Design review of a minibinder against a Furfurilactobacillus Spx/MgsR family regulator

The binder covers a patch of loops and neighboring helices on the Spx/MgsR family RNA polymerase-binding regulatory protein from Furfurilactobacillus. This surface is largely polar, with arginines, histidines and serines around an exposed phenylalanine. All structures and binding effects described here are computed, and only experiments could confirm them.

Target sequence: MVIIYTTPFNRPSREAVQWFKRHNVPFTEIRITQHDRLSVKTLKRLIAASEDGVDSILARRSRSLKSISGLDTMSLNNLLKMMSLDSHLIHFPLIFDDERNILVTHGQEELGVFISHKERIAEMQALLRSHG

Starting design, a helical minibinder of 93 residues: SRELERIAEELRRRFAEIRERLEREVGGEEPEEVVRDIYSVLMSKVLRGEVRDLERFRRIFEEQASAMQGFIDGQIDLEDLLEARRWVRRVLG

In silico complex, binder last:
């Protein structure tokens, strides 16, 4: 099962959810807010699936992140605690499949990894029935 | 009540910080107006004593503050910020 971590009022998050819906790819959306936070445990699991560790999930273009003094010398645990407490330090959406150990944080062109060959065949068969 | 006074103080502080950042880092009459409108909706509820569910109000407040910070940080666009204003007006207005 794919989990999509989203944040409210965020177009990239909405577009990812819409893509999964259009392609009939099963998923669970988990909305992250200041009240419903990503735990340090979950953040550790996500970076374990990532190509670049914590750099894959940091909001690297965020002005809030750039303003943090001592970031380069901060321990990973302390950074993850800060990220858990302030979701603006986290890049959204985060698209995660625990079974396949896949985390997608890039553009929408990489979402094709979540489409099975069988589902593409099923979509084509349904289209043919509706025209037939 | 004491909790409503704490919320009002927190709203004033958070929005003052947001407005200063917005003007300094982004600027623009339209996003500044949107932020003022959102603040007005939230503060009006507190000042009129119309906050019945404190936990729910805090969630709405935090989501709005988060949207404004996301806009300033470049994570969401103006259309998303306008949607946040429409939403808070619908839910609280």
């Amino acid at each position: 099962m794919v989990i999509i971590y989203t944040t409210p009022f965020n177009r990239p998050s909405r577009e990812a959810v819409q893509w999964f819906k259009r392609h009939n790819v099963p998923f669970t959306e988990i909305r992250i807010t200041q009240h419903d936070r990503l735990s340090v445990k979950t953040l550790k699991r996500l970076i374990a699936a990532s190509e670049d560790g914590v750099d894959s999930i940091l909001a690297r273009r965020s002005r809030s992140l750039k303003s943090i003094s001592g970031l380069d010398t901060m321990s990973l645990n302390n950074l993850l605690k800060m990220m858990s407490l302030d979701s603006h330090l986290i890049h959204f959406p985060l698209i995660f499949d625990d079974e396949r150990n896949i985390l997608v944080t890039h553009g929408q062109e990489e979402l094709g990894v979540f489409i099975s060959h069988k589902e593409r065949i099923a979509e084509m068969q349904a289209l043919l029935r509706s025209h037939g | 009540s004491r909790e409503l006074e704490r919320i009002a103080e927190e709203l004033r502080r958070r929005f003052a910080e947001i407005r200063e950042r917005l003007e300094r880092e982004v600027g623009g009459e339209e996003p500044e107006e949107v932020v003022r409108d959102i603040y007005s909706v939230l503060m009006s509820k507190v000042l009129r004593g119309e906050v019945r569910d404190l936990e729910r109000f805090r969630r709405i407040f935090e989501e709005q503050a988060s949207a404004m910070q996301g806009f300033i940080d470049g994570q969401i666009d103006l259309e998303d910020l306008l949607e946040a204003r429409r939403w808070v007006r619908r839910v609280l207005g």

The binder faces the target with helix 3, helix 4 and the loop between them. Its Ala67, Asp80, Ala84 and Trp87 gather around target Phe9, while its Asp77, Glu79 and Asp80 form salt bridges with target Arg11 or Arg14. Helix 3 runs from target Gln34, His35 and Asp36, past target His88, to target Ser62, Arg63 and Ser64. Each variant is made from the best design so far, the incumbent, and compared with it.

The first variant is Glu62Asp + Glu83Arg. Binder Glu62 in helix 3 rests against target Gln34, and Glu83 in helix 4 only grazes target Phe9. The pair is predicted to be advantageous, and both edits are carried forward. Asp62 lies against target His35 and hydrogen-bonds to it, and binder Gln75 gains a hydrogen bond to the backbone of target His88. Arg83 contacts target Arg14 despite their like charges. The shorter acid may suit the histidine, but neither edit can be credited alone.

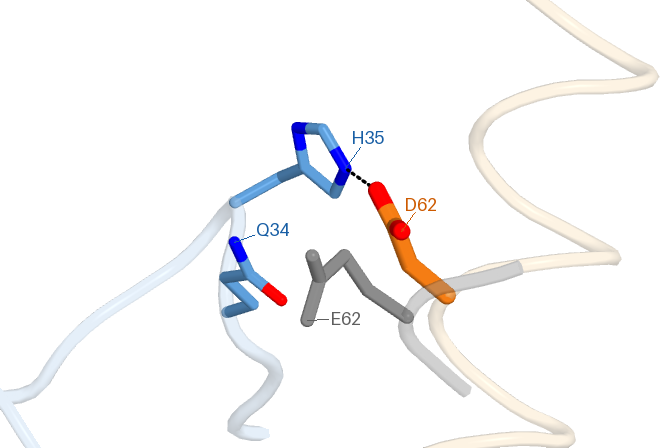
Glu62Asp beside target Gln34 and His35, with the old side chain in gray, the new one in orange and target residues in blue. These views use one predicted model apiece and draw its polar contacts as dashes; the text goes by what most predictions agree on, which may be fewer bonds.

Trp87His changes a helix 4 residue that leans on target Phe9. Predicted binding is essentially unchanged, and the incumbent stays. Histidine keeps the Phe9 contact, which suggests that a smaller ring is enough here. Elsewhere, binder Ser66 switches its side-chain hydrogen bond from target His88 to Thr7, and binder Arg59 leaves target His35.

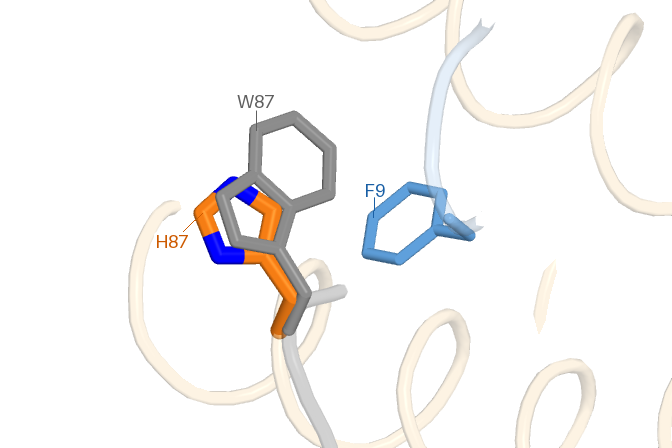
Trp87His with target Phe9.

Ile76Asn alters the binder's connecting loop, where the incumbent's isoleucine just brushes target Pro8 and Phe9. Predicted affinity increases greatly, and the edit joins the incumbent. Asn76 sits against target Asn10 and hydrogen-bonds to it, so the likely gain comes from replacing an underused hydrophobic group with an amide that has a polar partner. Binder Ser66 also shifts toward target Thr7 and Pro8, giving up a hydrogen bond to His88, while binder Arg59 loses target His35 and Asp36.

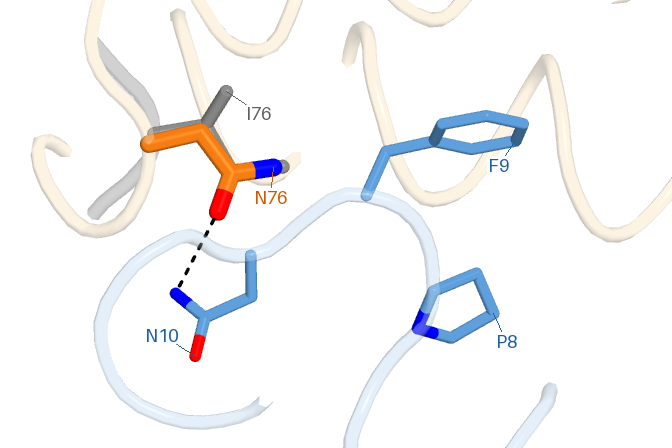
Ile76Asn with target Pro8, Phe9 and Asn10.

Arg85Leu replaces a helix 4 arginine that has no lasting contact with the target. The edit is computed to be strongly unfavorable and is dropped. The variant cannot be placed reliably on the target. Interface contacts do not explain this, although an effect on the binder's own fold is possible.

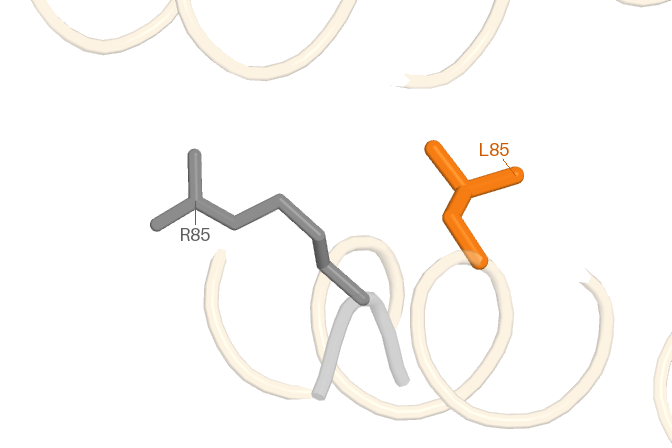
Arg85Leu laid onto the earlier design's pose, with no target residue near enough to draw.

Gln75Asn shortens a binder loop residue whose backbone hydrogen-bonds to target Asn10. The edit is predicted to be tolerated, with no clear gain, so Gln75 remains. Asn75 hydrogen-bonds to the backbone of target His88, and either amide seems to fit. The salt bridge between binder Glu79 and target Arg11 disappears, hinting that it contributes little.

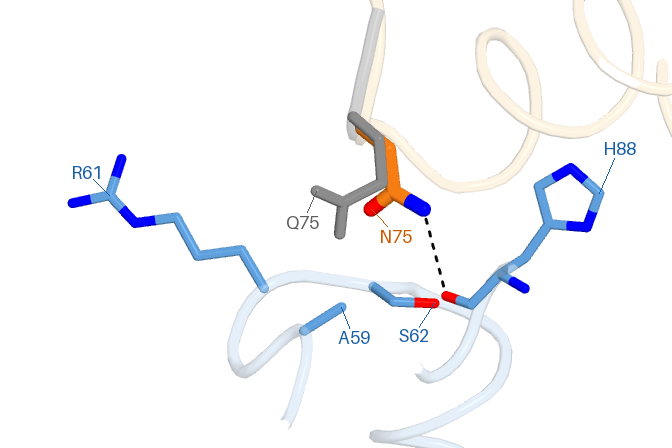
Gln75Asn with target Ala59, Arg61, Ser62 and His88.

Asp62Leu + Gln69Met makes helix 3 more hydrophobic. Asp62 hydrogen-bonds to target His35, and Gln69 lies against target His88. This variant scores below the incumbent and is set aside. Leu62 touches target Gln34 and His35 without the hydrogen bond, while Met69 stays on His88. Binder Glu55 and Arg59 gain hydrogen bonds to target His35, but binder Ser66 loses target Thr7 and Pro8, and binder Asp73 loses its backbone bond to target Arg63. The lost polar contacts may outweigh the new ones, though each edit's share is unknown.

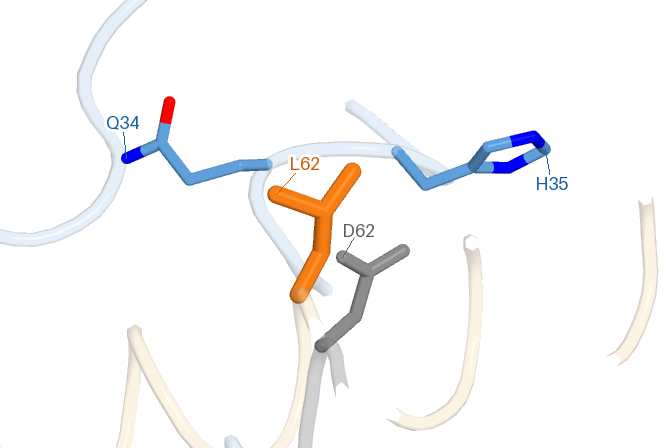
Asp62Leu with target Gln34 and His35.

Gly70Ile adds a side chain in helix 3, where glycine makes only faint contact with target His88. Predicted binding is sharply reduced, and the edit is rejected. No dependable bound arrangement emerges. Isoleucine branches right next to the backbone, and that stiff bulk may crowd the facing target loops.

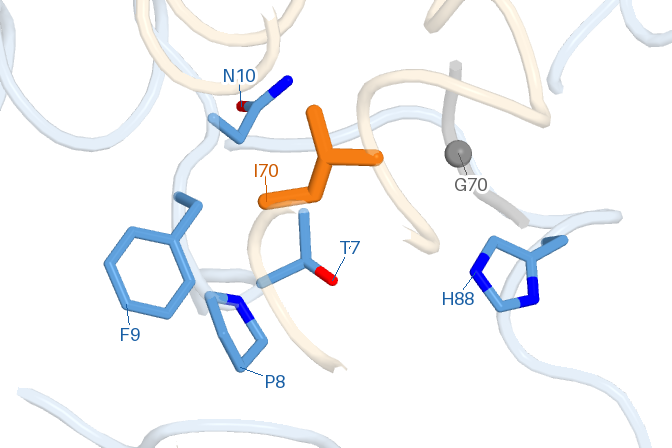
Gly70Ile laid onto the earlier design's pose, with target Thr7, Pro8, Phe9, Asn10 and His88.

Asp73Gln acts at the end of helix 3, where the aspartate hydrogen-bonds to the side chain and backbone of target Ser64 and pairs backbone to backbone with target Arg63. The variant scores far below the incumbent, so Asp73 stays. Gln73 keeps those bonds and presses against target Ser64 and His88, while binder Ser66 loses its backbone bond to His88. These contacts hardly explain so large a drop. A short, charged side chain may simply suit this spot beside an arginine better.

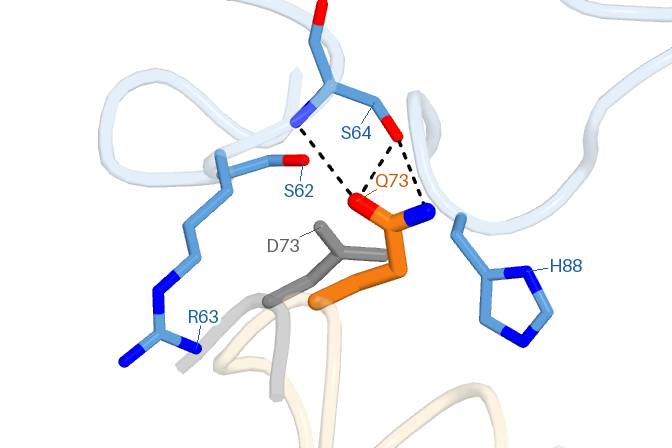
Asp73Gln with target Ser62, Arg63, Ser64 and His88.

Asp80Ala trims a helix 4 residue that nestles against target Phe9, Asn10 and Arg11, hydrogen-bonds to the Arg11 backbone and forms a salt bridge with target Arg14. The edit is predicted to be severely damaging and is not kept. The modelled complex becomes uncertain, probably because a methyl group can replace neither the hydrogen bond nor the charge pairing.

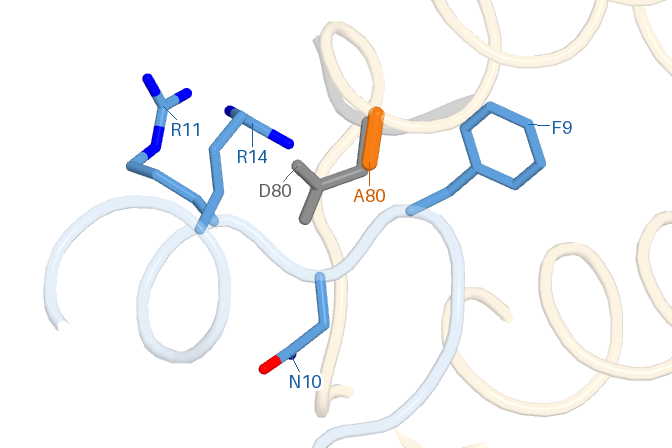
Asp80Ala laid onto the earlier design's pose, with target Phe9, Asn10, Arg11 and Arg14.

Arg14His concerns the binder's own Arg14, in helix 1, which skims target Gln34. Predicted affinity stays about level, and the incumbent is retained. His14 makes no persistent contact with the target, as fits a position at the fringe of the interface.

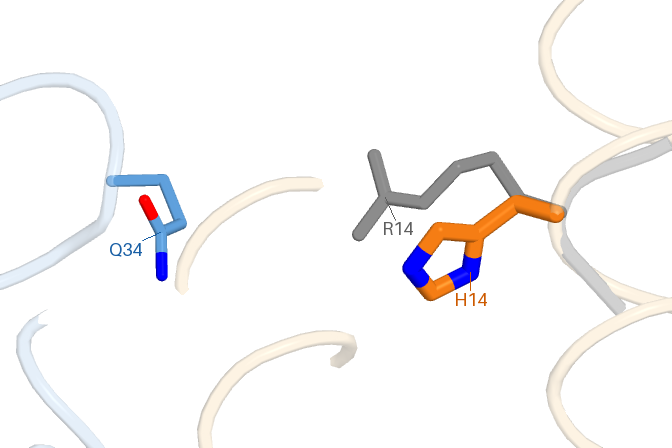
Binder edit Arg14His with target Gln34.

Glu63Lys + Glu79Lys reverses two binder charges. Glu63 in helix 3 rests on target Pro8, and Glu79 in helix 4 pairs with target Arg11. Predicted affinity decreases steeply, and both edits are discarded. The binder no longer has a well-defined position on the target. Lysines may be repelled by this arginine-bearing surface, but either edit or both could be responsible.

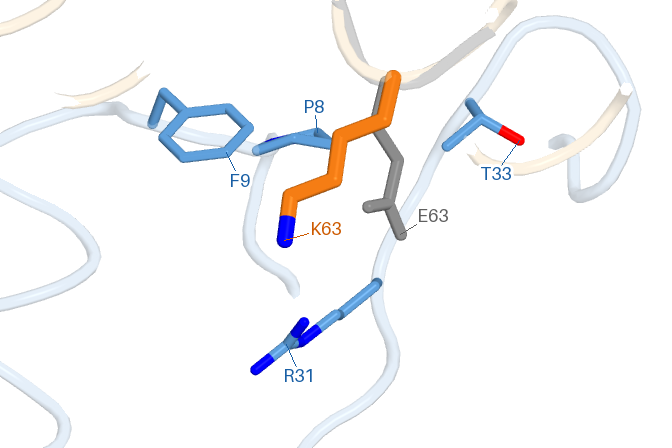
Glu63Lys laid onto the earlier design's pose, with target Pro8, Phe9, Arg31 and Thr33.

Asp73Ser + Ala84Trp changes both the binder aspartate that bonds to target Arg63 and Ser64 and a helix 4 alanine that sits against target Phe9. The combination is computed to be highly unfavorable and is left behind. It yields no trustworthy model of the complex. Serine removes the charge near Ser64, and tryptophan may be too large beside Phe9, but their effects cannot be separated.

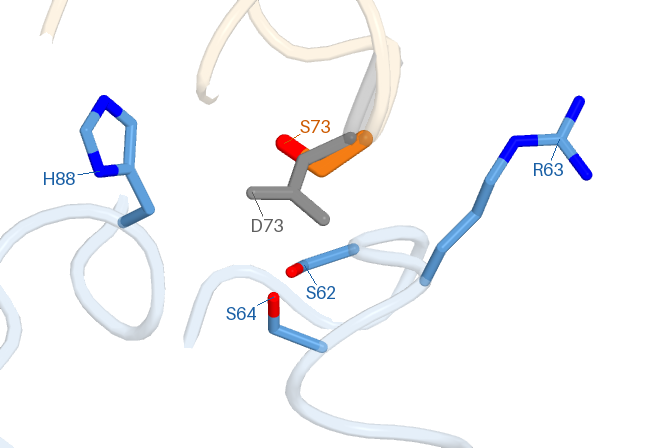
Asp73Ser laid onto the earlier design's pose, with target Ser62, Arg63, Ser64 and His88.

Asp62Trp + Glu79Ser replaces the binder acids that engage target His35 and Arg11, respectively. Predicted binding is greatly reduced, and the incumbent stands. The placement is too uncertain to assign new contacts. A bulky ring beside His35 and the loss of negative charge are both plausible causes, and neither is isolated here.

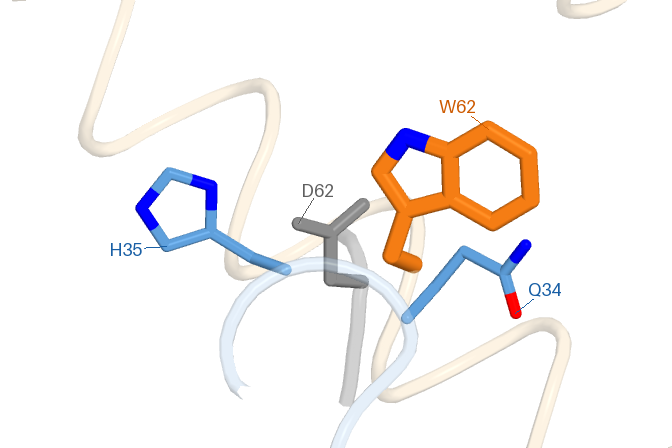
Asp62Trp with target Gln34 and His35.

Ala84Asn is a single edit at the helix 4 alanine that touches target Phe9. It scores far below the incumbent and is not adopted. With no reliable bound structure, the reason is an inference: a larger, polar side chain probably fits poorly where a methyl group meets the aromatic ring. Limited room would also agree with the earlier variant containing Ala84Trp.

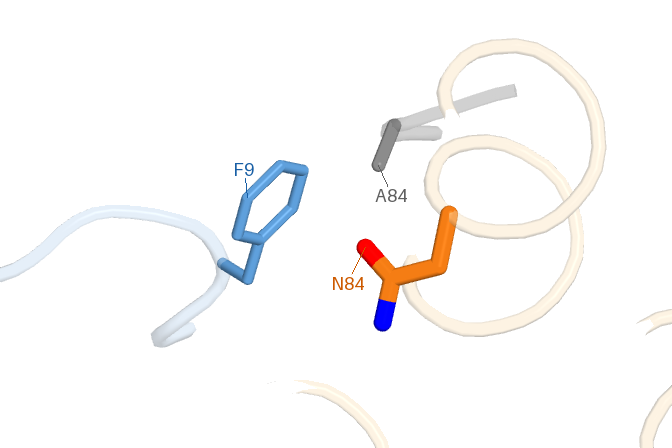
Ala84Asn with target Phe9.

Ala67Leu enlarges the alanine that meets target Phe9 from helix 3. This edit is predicted to be very damaging, and Ala67 is kept. The prediction settles on no clear binding mode. Leucine is chemically compatible with a phenyl ring, so its size is the likelier problem.

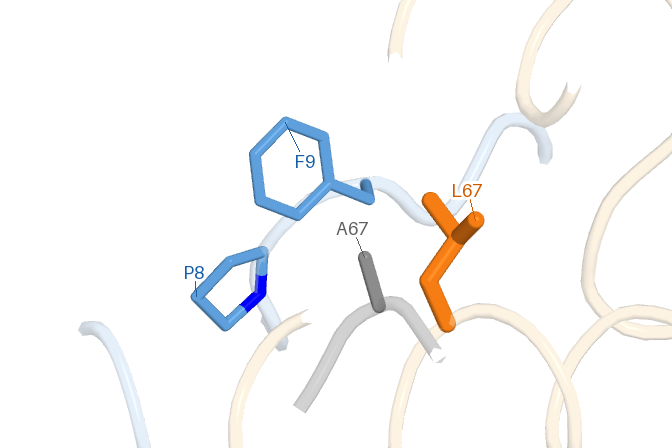
Ala67Leu with target Pro8 and Phe9.

Gly70Arg returns to the helix 3 glycine that lightly contacts target His88. Predicted binding is improved, and the variant becomes the incumbent. Arg70 lies along target Thr7 and His88 and hydrogen-bonds to Thr7 and to both the side chain and backbone of target Ser87. Unlike isoleucine, arginine is slender near the backbone and flexible, which may let it thread out to polar partners. Binder Glu25 gains a salt bridge with target Arg63, and binder Arg59 regains target His35 and Asp36. Binder Ser66 loses target Thr7 and Pro8, along with its backbone bond to His88.

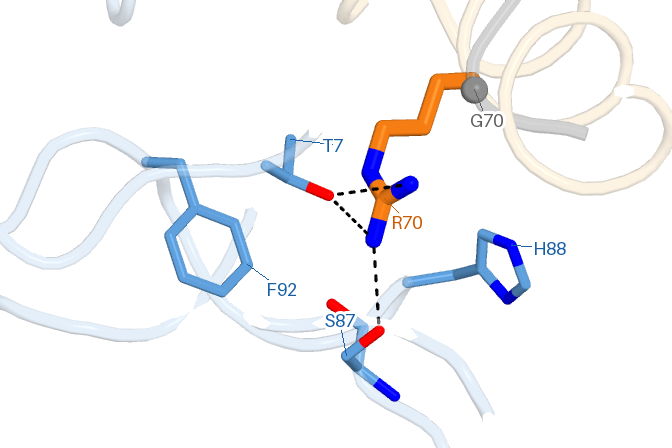
Gly70Arg with target Thr7, Ser87, His88 and Phe92.

The best design overall carries Glu62Asp + Gly70Arg + Ile76Asn + Glu83Arg. It scores far above the starting design, and its interface is modelled with confidence.

Final sequence: SRELERIAEELRRRFAEIRERLEREVGGEEPEEVVRDIYSVLMSKVLRGEVRDLERFRRIFDEQASAMQRFIDGQNDLEDLLRARRWVRRVLG

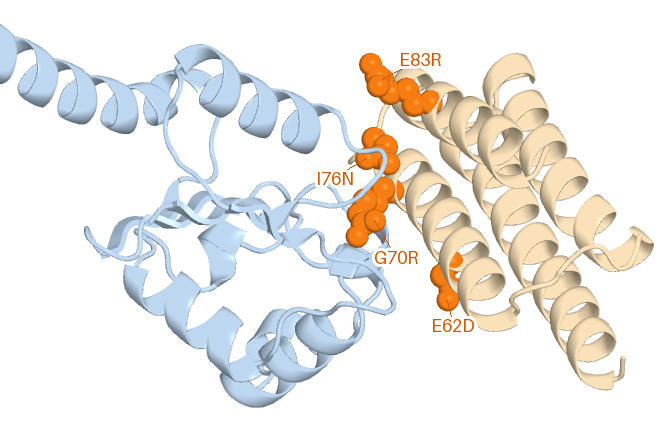
The whole final complex, with the target in pale blue, the binder in pale orange and side chains that differ from the start as orange spheres.

The predictions favor a binder that fits closely around target Phe9 and surrounds it with well-matched polar contacts. Next to that ring, they favor alanine at binder positions 67 and 84 and accept either tryptophan or histidine at 87. Aspartates appear to anchor the interface, with binder Asp80 at target Arg11 and Arg14, and binder Asp73 at target Ser64. The clearest predicted gains come from hydrogen-bonding side chains at underused positions: asparagine at 76 for target Asn10, and arginine at 70 for target Thr7 and Ser87. Aspartate at 62, facing target His35, is also favored, although its gain is seen only together with Arg83.

The predictions argue against larger side chains at binder positions 67 and 84, a side chain branched near the backbone at 70, and replacement of Asp73 or Asp80. They also disfavor leucine at 85, even though that position makes no steady contact with the target. Paired edits that remove or reverse the acids at 62, 63 and 79 all fare poorly, so those charges are best kept until each is examined alone.